Biochemist: The target is tRNA wybutosine-synthesizing protein 3 from Saccharomycetales: MARQNPFDQKKASILAEIQSLQPDLSPKGDVDVLCYPIMELINSHNDMVTTSSCSGRLSVFIEGTKSHNGLQKSGGKGEGGRWLYVTHDVNEVRGWLDKINPDTFTFAQEDFTHLIGDSVSGKRLALYKYEPFILHVKCRDFAVASKLYNTAMSCGFRESGIGSNNLVAIRINIRLDIPIGFLDETTNKITCCVFPHYIKFIDELTVSKFEENKKKMQVFYDRVESNMFETAGVNTSLD

The starting nanobody is: QVQLQESGGGLVQAGGSLRLSCAASGNTSSIGVIGWYRQAPGKEREFVAAILRSGRTNYADSVKGRFTISRDNAKNTVYLQMNSLKPEDTAVYYCASGFLLYWGQGTQVTVSS

Modelled complex:
């Protein structure tokens, strides 16, 4: 029995899984409408397959407890970490504060610095984050992986890399990571350390990040199309 | 909601030619890529060729130089011109789009030796 090509088997398995989950049933994989074009493009190439994607999002959450080796367990429920708001839709950025329980925040009226003590490192922070597009692509061999990596780098995806087994991470630094307060353990409410109008200001900055991210995704799409796919009508006679 | 319909399959002698068509209907404005795949009895479905809305293409090595994919966007139809056919090209040929979410029913191509 001839040895089957491991990449072809792996790609077939990955595509079958995507097909069986349907896009609207894969919330943790988060194939939203913004990722459809780039995933379709890459998956149509014989030597590439997408393994995971995120189009970009705003998240507001409370950190979990920092009780083990100083490591923070964010996003999880076991250590008290909690999401307050998450959206992939730029139109849902403005006004997010009005969409959550109004008892969630207490806006600091006075100097709260004495409540911090010697360090903020022990506080469970309320964090406001924008996270950009990220894509992972498995490639048939290193030549294809290198070509895709260089394509991403040429588009300003400077956090990109090639991992083991020719897995290419496509990553860009379009981020916000803004502490806006901390959890008051006695009331289980967030002491918000910024004025409400500052939240409106960072919401506008987040809208700008969403738009920058969308433009970079399109640039990446166009460059992958031109670099990885052949021009129509080019006849390359072999022998 | 996209429907794909293949046609043009049949029986042909080795060395001959066939032209397959894939007609797309429904919400076709969102489709950027249409591809051809084939499945021989007892084998897994394999990639043959793909064409982008822009007309750019990608081919499997086994068909490069013999098969040509083309696209008529006005008719929402993709063609696969298959020349210099070999018995190993015998398979059911499918067109697909949308992360392979939309597939046609397939058309049989049989190449006699």
């Amino acid at each position: 029995m001839a040895r089957q090509n491991p990449f072809d088997q792996k790609k077939a398995s990955i595509l079958a899984e995507i097909q069986s989950l349907q896009p609207d049933l894969s919330p943790k994989g988060d194939v939203d409408v913004l990722c459809y074009p780039i995933m379709e493009l890459i998956n149509s190439h014989n030597d590439m397959v997408t393994t995971s994607s995120c189009s970009g999002r705003l998240s507001v959450f409370i950190e979990g407890t920092k009780s083990h080796n100083g490591l923070q367990k964010s996003g999880g429920k076991g250590e008290g970490g909690r999401w307050l708001y998450v959206t992939h839709d730029v139109n849902e950025v403005r006004g997010w504060l009005d969409k959550i329980n109004p008892d969630t925040f207490t806006f600091a009226q006075e100097d709260f610095t004495h409540l911090i003590g010697d360090s903020v490192s022990g506080k469970r922070l309320a964090l406001y984050k924008y996270e950009p597009f990220i894509l992972h692509v498995k490639c048939r061999d290193f030549a294809v992986a290198s070509k895709l990596y260089n394509t991403a780098m040429s588009c300003g995806f400077r956090e990109s890399g090639i991992g083991s087994n020719n897995l290419v991470a496509i990553r860009i630094n379009i981020r916000l990571d803004i502490p806006i307060g901390f959890l008051d353990e006695t009331t289980n409410k967030i002491t918000c350390c910024v004025f409400p109008h500052y939240i409106k200001f960072i919401d506008e900055l987040t809208v700008s990040k969403f738009e920058e991210n969308k433009k970079k995704m399109q640039v990446f799409y166009d460059r992958v199309e031109s670099n990885m796919f052949e021009t129509a009508g080019v006849n390359t006679s072999l022998d | 909601q996209v429907q794909l319909q293949e046609s043009g399959g049949g029986l042909v002698q080795a060395g001959g030619s066939l032209r397959l068509s894939c007609a797309a209907s429904g919400n076709t404005s969102s489709i950027g890529v249409i591809g051809w795949y084939r499945q021989a009895p007892g084998k897994e479905r394999e990639f043959v060729a793909a064409i982008l809305r822009s007309g750019r293409t990608n081919y499997a090595d086994s068909v490069k130089g013999r098969f040509t994919i083309s696209r008529d966007n006005a008719k929402n139809t993709v063609y696969l011109q298959m020349n210099s056919l070999k018995p190993e090209d015998t398979a059911v040929y499918y067109c697909a789009s949308g992360f392979l979410l939309y597939w046609g029913q397939g058309t049989q191509v049989t190449v006699s030796s």

Structural biologist: Every structure and every effect on binding here is computed rather than measured.

Biochemist: Numbering each chain sequentially, what does R56S do in the binder's CDR2?

Structural biologist: Predicted binding is greatly reduced. R56 lies against target residues E225, S226, F229 and E230, and hydrogen-bonds to T231 and the F229 backbone. With serine, the model cannot place the binder reliably. Such a short side chain probably cannot span this helix end and the loop beyond it. The starting design remains the parent.

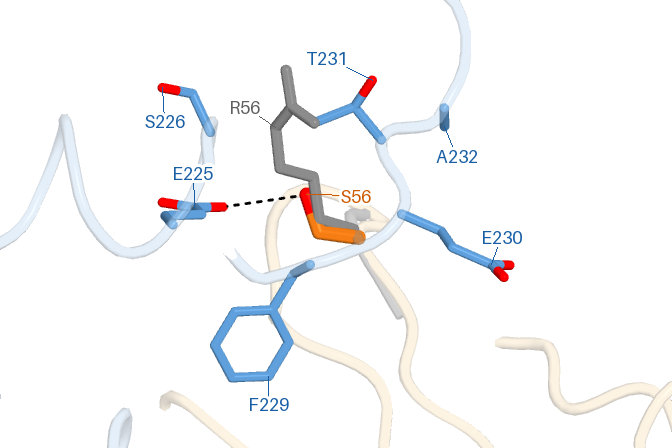
R56S near target E225, F229 and T231, with the old side chain gray, the new one orange and the target's residues blue. These views use one predicted model apiece and draw its polar contacts as dashes; some don't hold up in repeat predictions, and the text doesn't count them.

Biochemist: What about S54N together with T57E, in the same loop?

Structural biologist: That variant is expected to be a weaker binder and is dropped. N54 retains serine's hydrogen bond to target E225. E57 keeps the main-chain hydrogen bond with target E230 and adds contact with A232, so the contacts don't explain the loss. A new negative charge near E230 may be unfavorable, but this pair doesn't isolate either replacement.

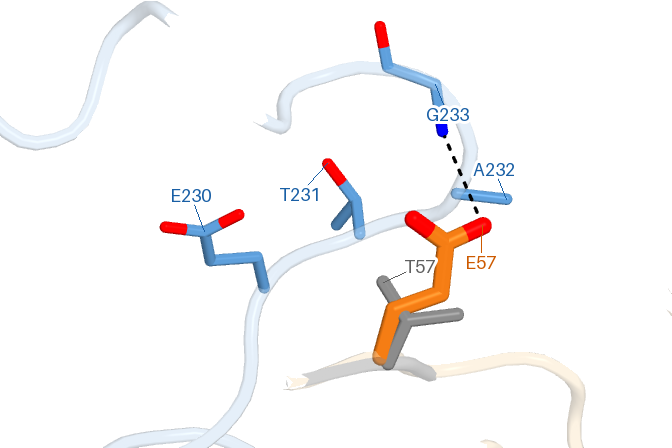
T57E beside target E230, T231 and A232.

Biochemist: And N58T in CDR2 with L100D in CDR3?

Structural biologist: By the model, it is less likely to bind, so the parent stays. N58 rests against target H45 and F229 and hydrogen-bonds to the N46 backbone. The binder's L100 meets target L15, while its backbone bonds to Q19. The variant has no dependable pose. Threonine may lack the reach, and aspartate is a poor partner for leucine, so either could be responsible.

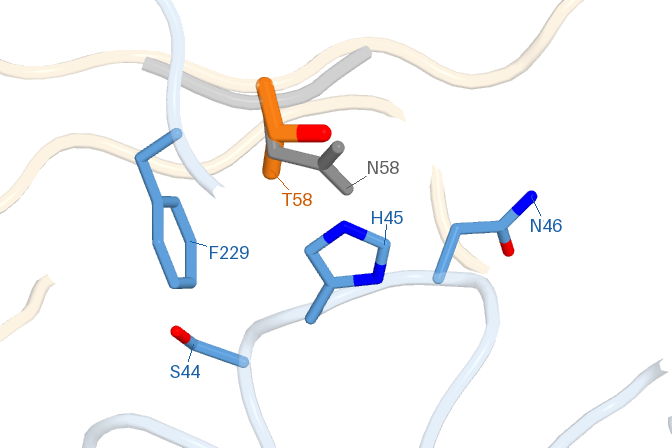
N58T laid onto the parent's pose, near target H45, N46 and F229.

Biochemist: What happens with N58K and L100P at those positions?

Structural biologist: Predicted binding falls sharply, and neither is kept. The model finds no convincing arrangement for the complex. Proline lacks a backbone NH and restricts the loop, which could disturb the bond to target Q19, while lysine puts a long, charged chain where a compact amide fits. Their effects can't be separated.

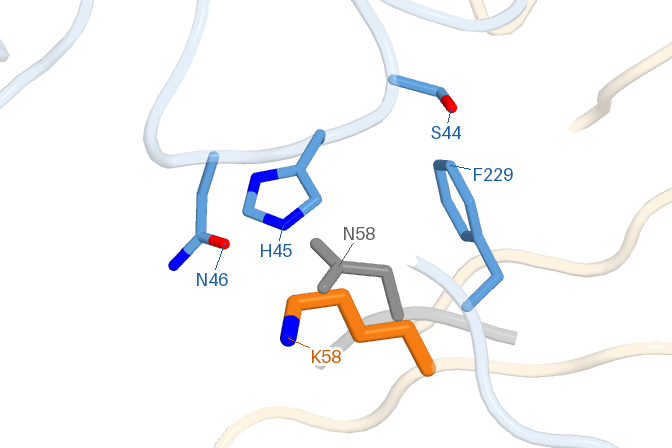
N58K with target H45, N46 and F229.

Biochemist: How does A50V in CDR2 fare with L101K in CDR3?

Structural biologist: Predicted binding is improved, and this variant becomes the parent. A50 only grazes target S44, whereas the larger valine sits against it. At binder position 101, leucine's contact with target P23 gives way to lysine's with Q19. The whole binder shifts too: its F99 backbone gains a hydrogen bond to target Q19, and its G98 backbone loses one to E40. Better filling or the new seating may help, but neither replacement can take the credit alone.

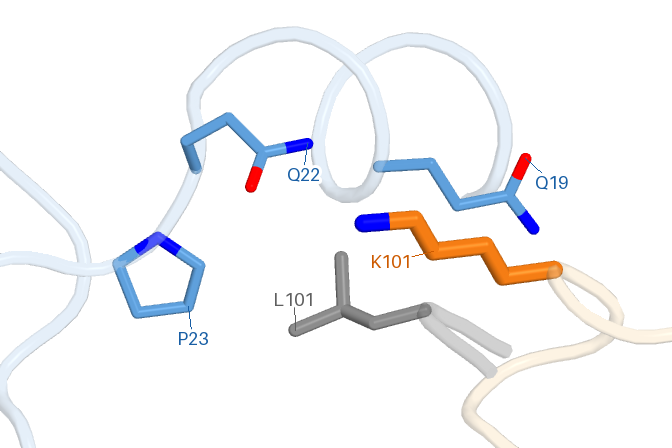
L101K near target Q19, Q22 and P23.

Biochemist: On that parent, what do R56T and the CDR3 replacement F99S do?

Structural biologist: The model makes this variant far less likely to bind, and it is discarded. In the parent, R56 covers target E225, S226 and F229 through T231, while the F99 ring lies on target M39, E40 and N43. Shrinking both side chains may loosen separate patches at once, though there is no trustworthy pose to check that against.

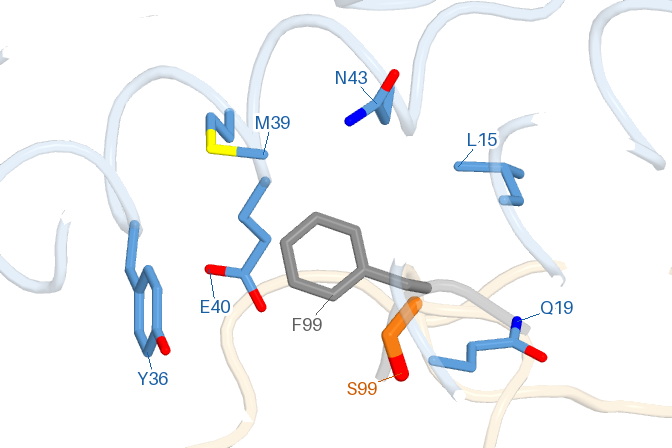
F99S overlaid on the parent's pose, among target Q19, M39, E40 and N43.

Biochemist: What about V33I, in CDR1?

Structural biologist: It is expected to be a stronger binder, so I33 is carried forward. Isoleucine touches the same target residues as valine, E40 and S44, and the binder's R53 gains a salt bridge with E40. The extra carbon may fit this helix more snugly and help bring those charges together.

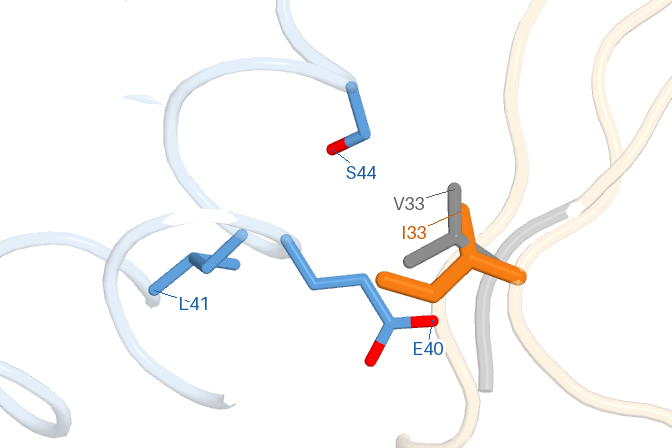
V33I against target E40, L41 and S44.

Biochemist: And Y59T in CDR2 with G98K in CDR3?

Structural biologist: Predicted binding is essentially unchanged, and the parent is retained. Binder position 59 only brushes target E230, as either tyrosine or threonine. G98 has no consistent contact in the parent, and lysine scarcely reaches target Q19. The binder's R56 and N58 gain hydrogen bonds to the backbones of target S226 and N46, respectively, without a net benefit. Both replaced side chains appear peripheral.

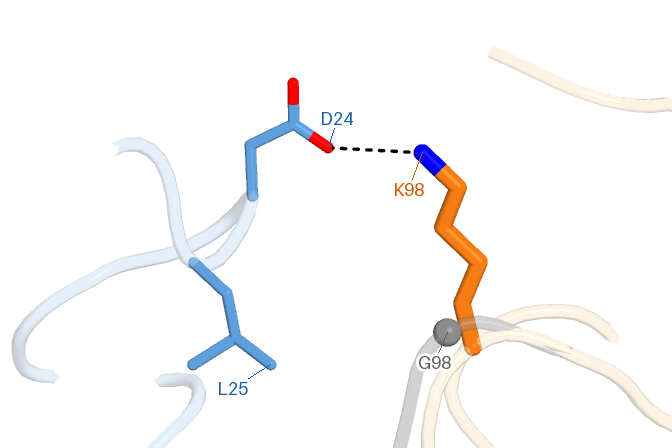
G98K with target D24 and L25.

Biochemist: What comes of G98V with F99M?

Structural biologist: The variant is about as likely to bind as the parent, by the model, and isn't adopted. V98 gains contact with target E40 and S44. M99 keeps the ring's contacts with target Y36, M39, E40 and N43, but loses I18 and the backbone bond to Q19. Elsewhere, binder residues I33, R56 and N58 gain hydrogen bonds, while I33 leaves target S44 and K101 leaves target Q19. The gains and losses plausibly cancel.

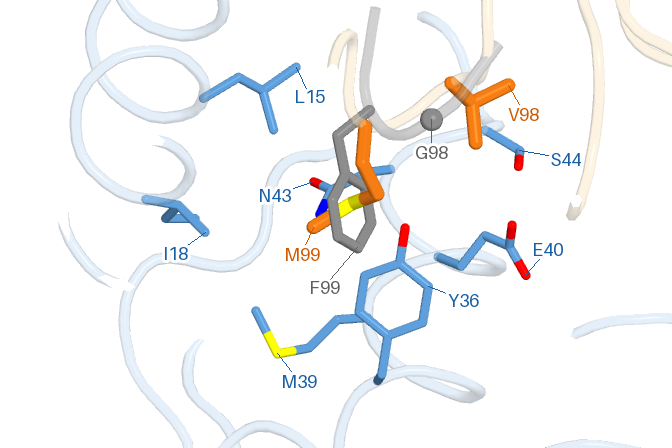
G98V and F99M near target Y36, M39, E40, N43 and S44.

Biochemist: What does R56N do?

Structural biologist: It leaves predicted binding about the same, and the parent keeps arginine. Asparagine gives up much of arginine's broad contact, but still touches target E230 and forms a hydrogen bond to the E225 backbone. A well-placed amide apparently compensates, so neither length nor positive charge seems essential in this parent.

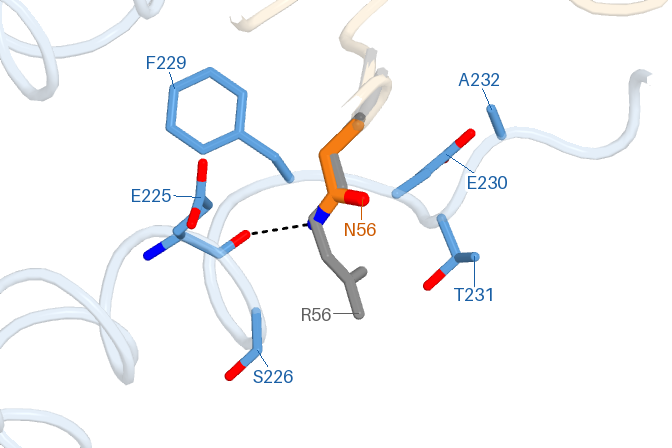
R56N beside target E225, F229 and E230.

Biochemist: And I33K?

Structural biologist: That is expected to be a much weaker binder, so isoleucine stays. Lysine still touches target S44 but loses E40, and the salt bridge from binder R53 to E40 disappears. A new hydrogen bond from binder N58 to the target's N46 backbone doesn't make up for it. Lysine near a glutamate looks attractive on paper, but this spot seems to suit a branched nonpolar group, and another positive charge may displace R53.

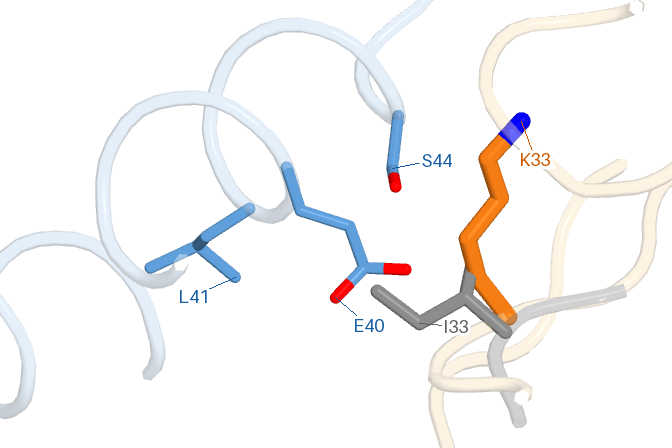
I33K next to target E40, L41 and S44.

Biochemist: How does R56S behave on the current parent?

Structural biologist: Predicted binding is reduced, though less severely than on the starting design, and the parent stands. This time there is a pose to inspect: serine hydrogen-bonds to the target's E230 backbone but loses all of arginine's packing. Since asparagine is tolerated and retains some packing, the position may need enough side chain to lie against the target as well as bond to it.

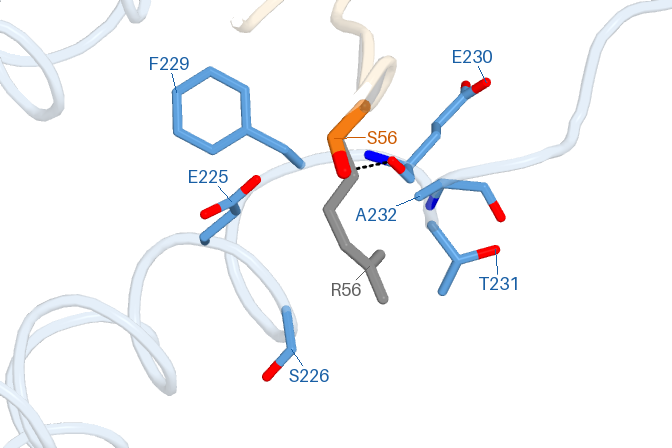
R56S with target F229, E230 and T231.

Biochemist: What about S54N by itself?

Structural biologist: There is no real change in predicted binding, so serine is retained. Asparagine preserves the hydrogen bond to target E225 and also leans against that residue. This points toward T57E as the liability in the earlier pair, although the parent has changed since then.

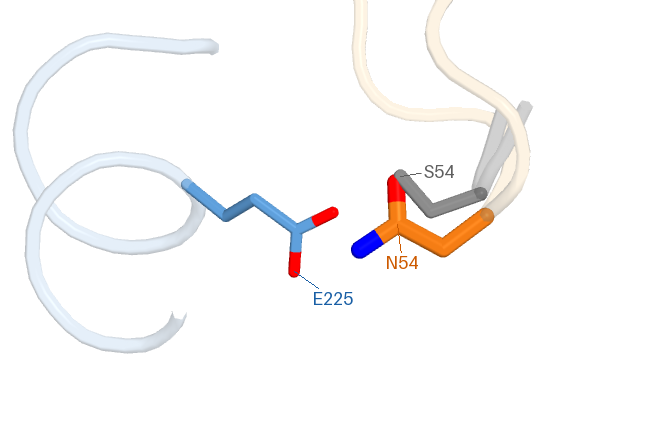
S54N beside target E225.

Biochemist: What is the effect of F99N?

Structural biologist: By the model, this variant is more likely to bind, and it becomes the parent. Phenylalanine contacts target I18, Y36, M39, E40 and N43. Asparagine keeps only E40, along with the backbone hydrogen bond to Q19. Elsewhere, binder I33 trades target S44 for L41, V50 reaches target F229, and N58 hydrogen-bonds to target H45 instead of packing against it. Removing the ring may let the rest of the binder settle better onto the hydrophobic L41 and F229.

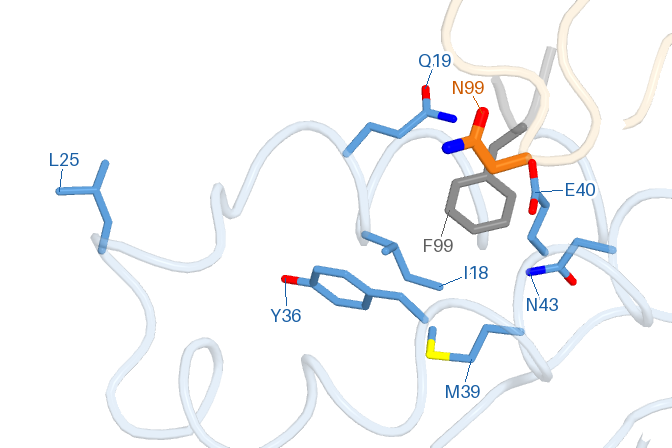
F99N among target Q19, Y36, M39, E40 and N43.

Biochemist: And L52E, in CDR2?

Structural biologist: Predicted binding drops steeply, and leucine is kept. L52 nestles against target L41, E225 and F229, whereas the glutamate variant cannot be positioned with confidence. The likely cost is burying a negative charge against hydrophobic side chains and beside another glutamate.

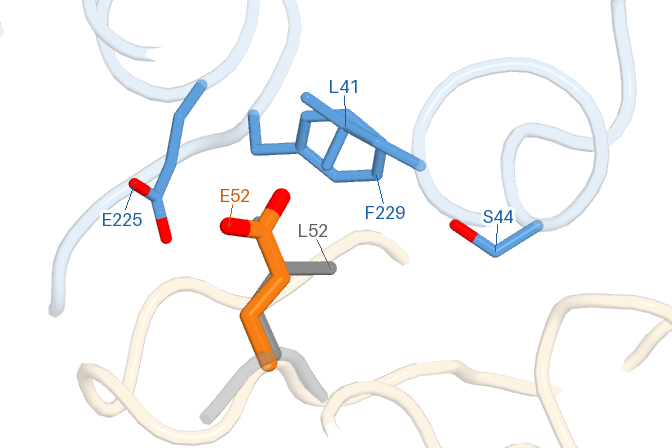
L52E superimposed on the parent's pose, near target L41, E225 and F229.

Biochemist: What about L52F?

Structural biologist: It too is expected to be a far weaker binder and is set aside. No reliable pose emerges, so the reason is an inference. Phenylalanine is hydrophobic, but its larger, flat ring may not fit where leucine meets target L41 and F229. Shape seems to matter here along with polarity.

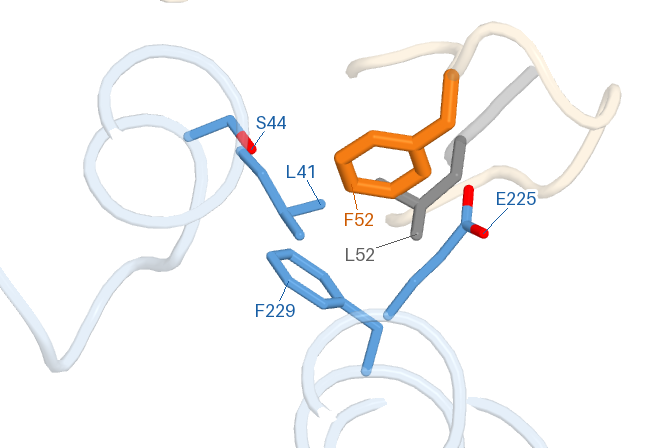
L52F with target L41, E225 and F229.

Biochemist: Which design comes out best overall?

Structural biologist: The one carrying V33I, A50V, F99N and L101K. Its predicted binding is greatly improved over the start, and its interface is modelled with confidence. Its sequence is: QVQLQESGGGLVQAGGSLRLSCAASGNTSSIGIIGWYRQAPGKEREFVAVILRSGRTNYADSVKGRFTISRDNAKNTVYLQMNSLKPEDTAVYYCASGNLKYWGQGTQVTVSS

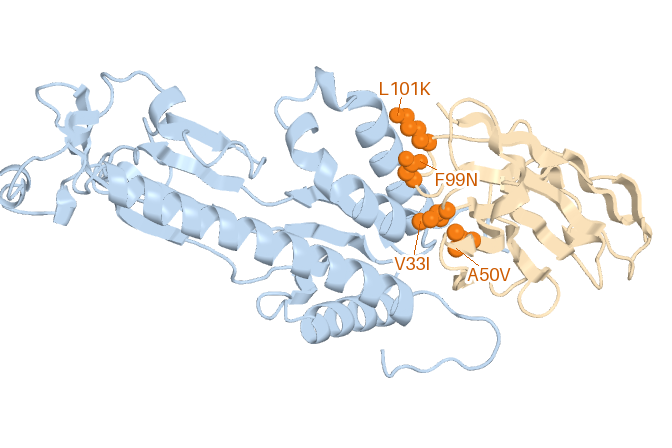
The whole final complex, with the target pale blue, the binder pale orange and side chains that differ from the start as orange spheres.

Biochemist: So what does this target want from a binder?

Structural biologist: The predictions favor branched aliphatic side chains over target L41 and F229: isoleucine at binder position 33, leucine at 52 and valine at 50, although V50 is only assessed together with K101.

Around that center they favor polar partners. The binder's R53 and framework K64 form salt bridges with target E40 and E230, respectively. Serine or asparagine at 54 bonds to target E225, the T57 backbone pairs with that of target E230, and N58 bonds to target H45 and the M228 backbone. Binder position 56 does best with arginine or asparagine, which both pack and hydrogen-bond. In CDR3, asparagine is preferred to phenylalanine at 99, L100 covers target L15, and the backbones of both residues hold target Q19.

The predictions argue against lysine at 33, glutamate or phenylalanine at 52, and serine at 56. Less certainly, because the evidence comes from pairs, they also disfavor glutamate at 57 and replacing N58 and L100 together.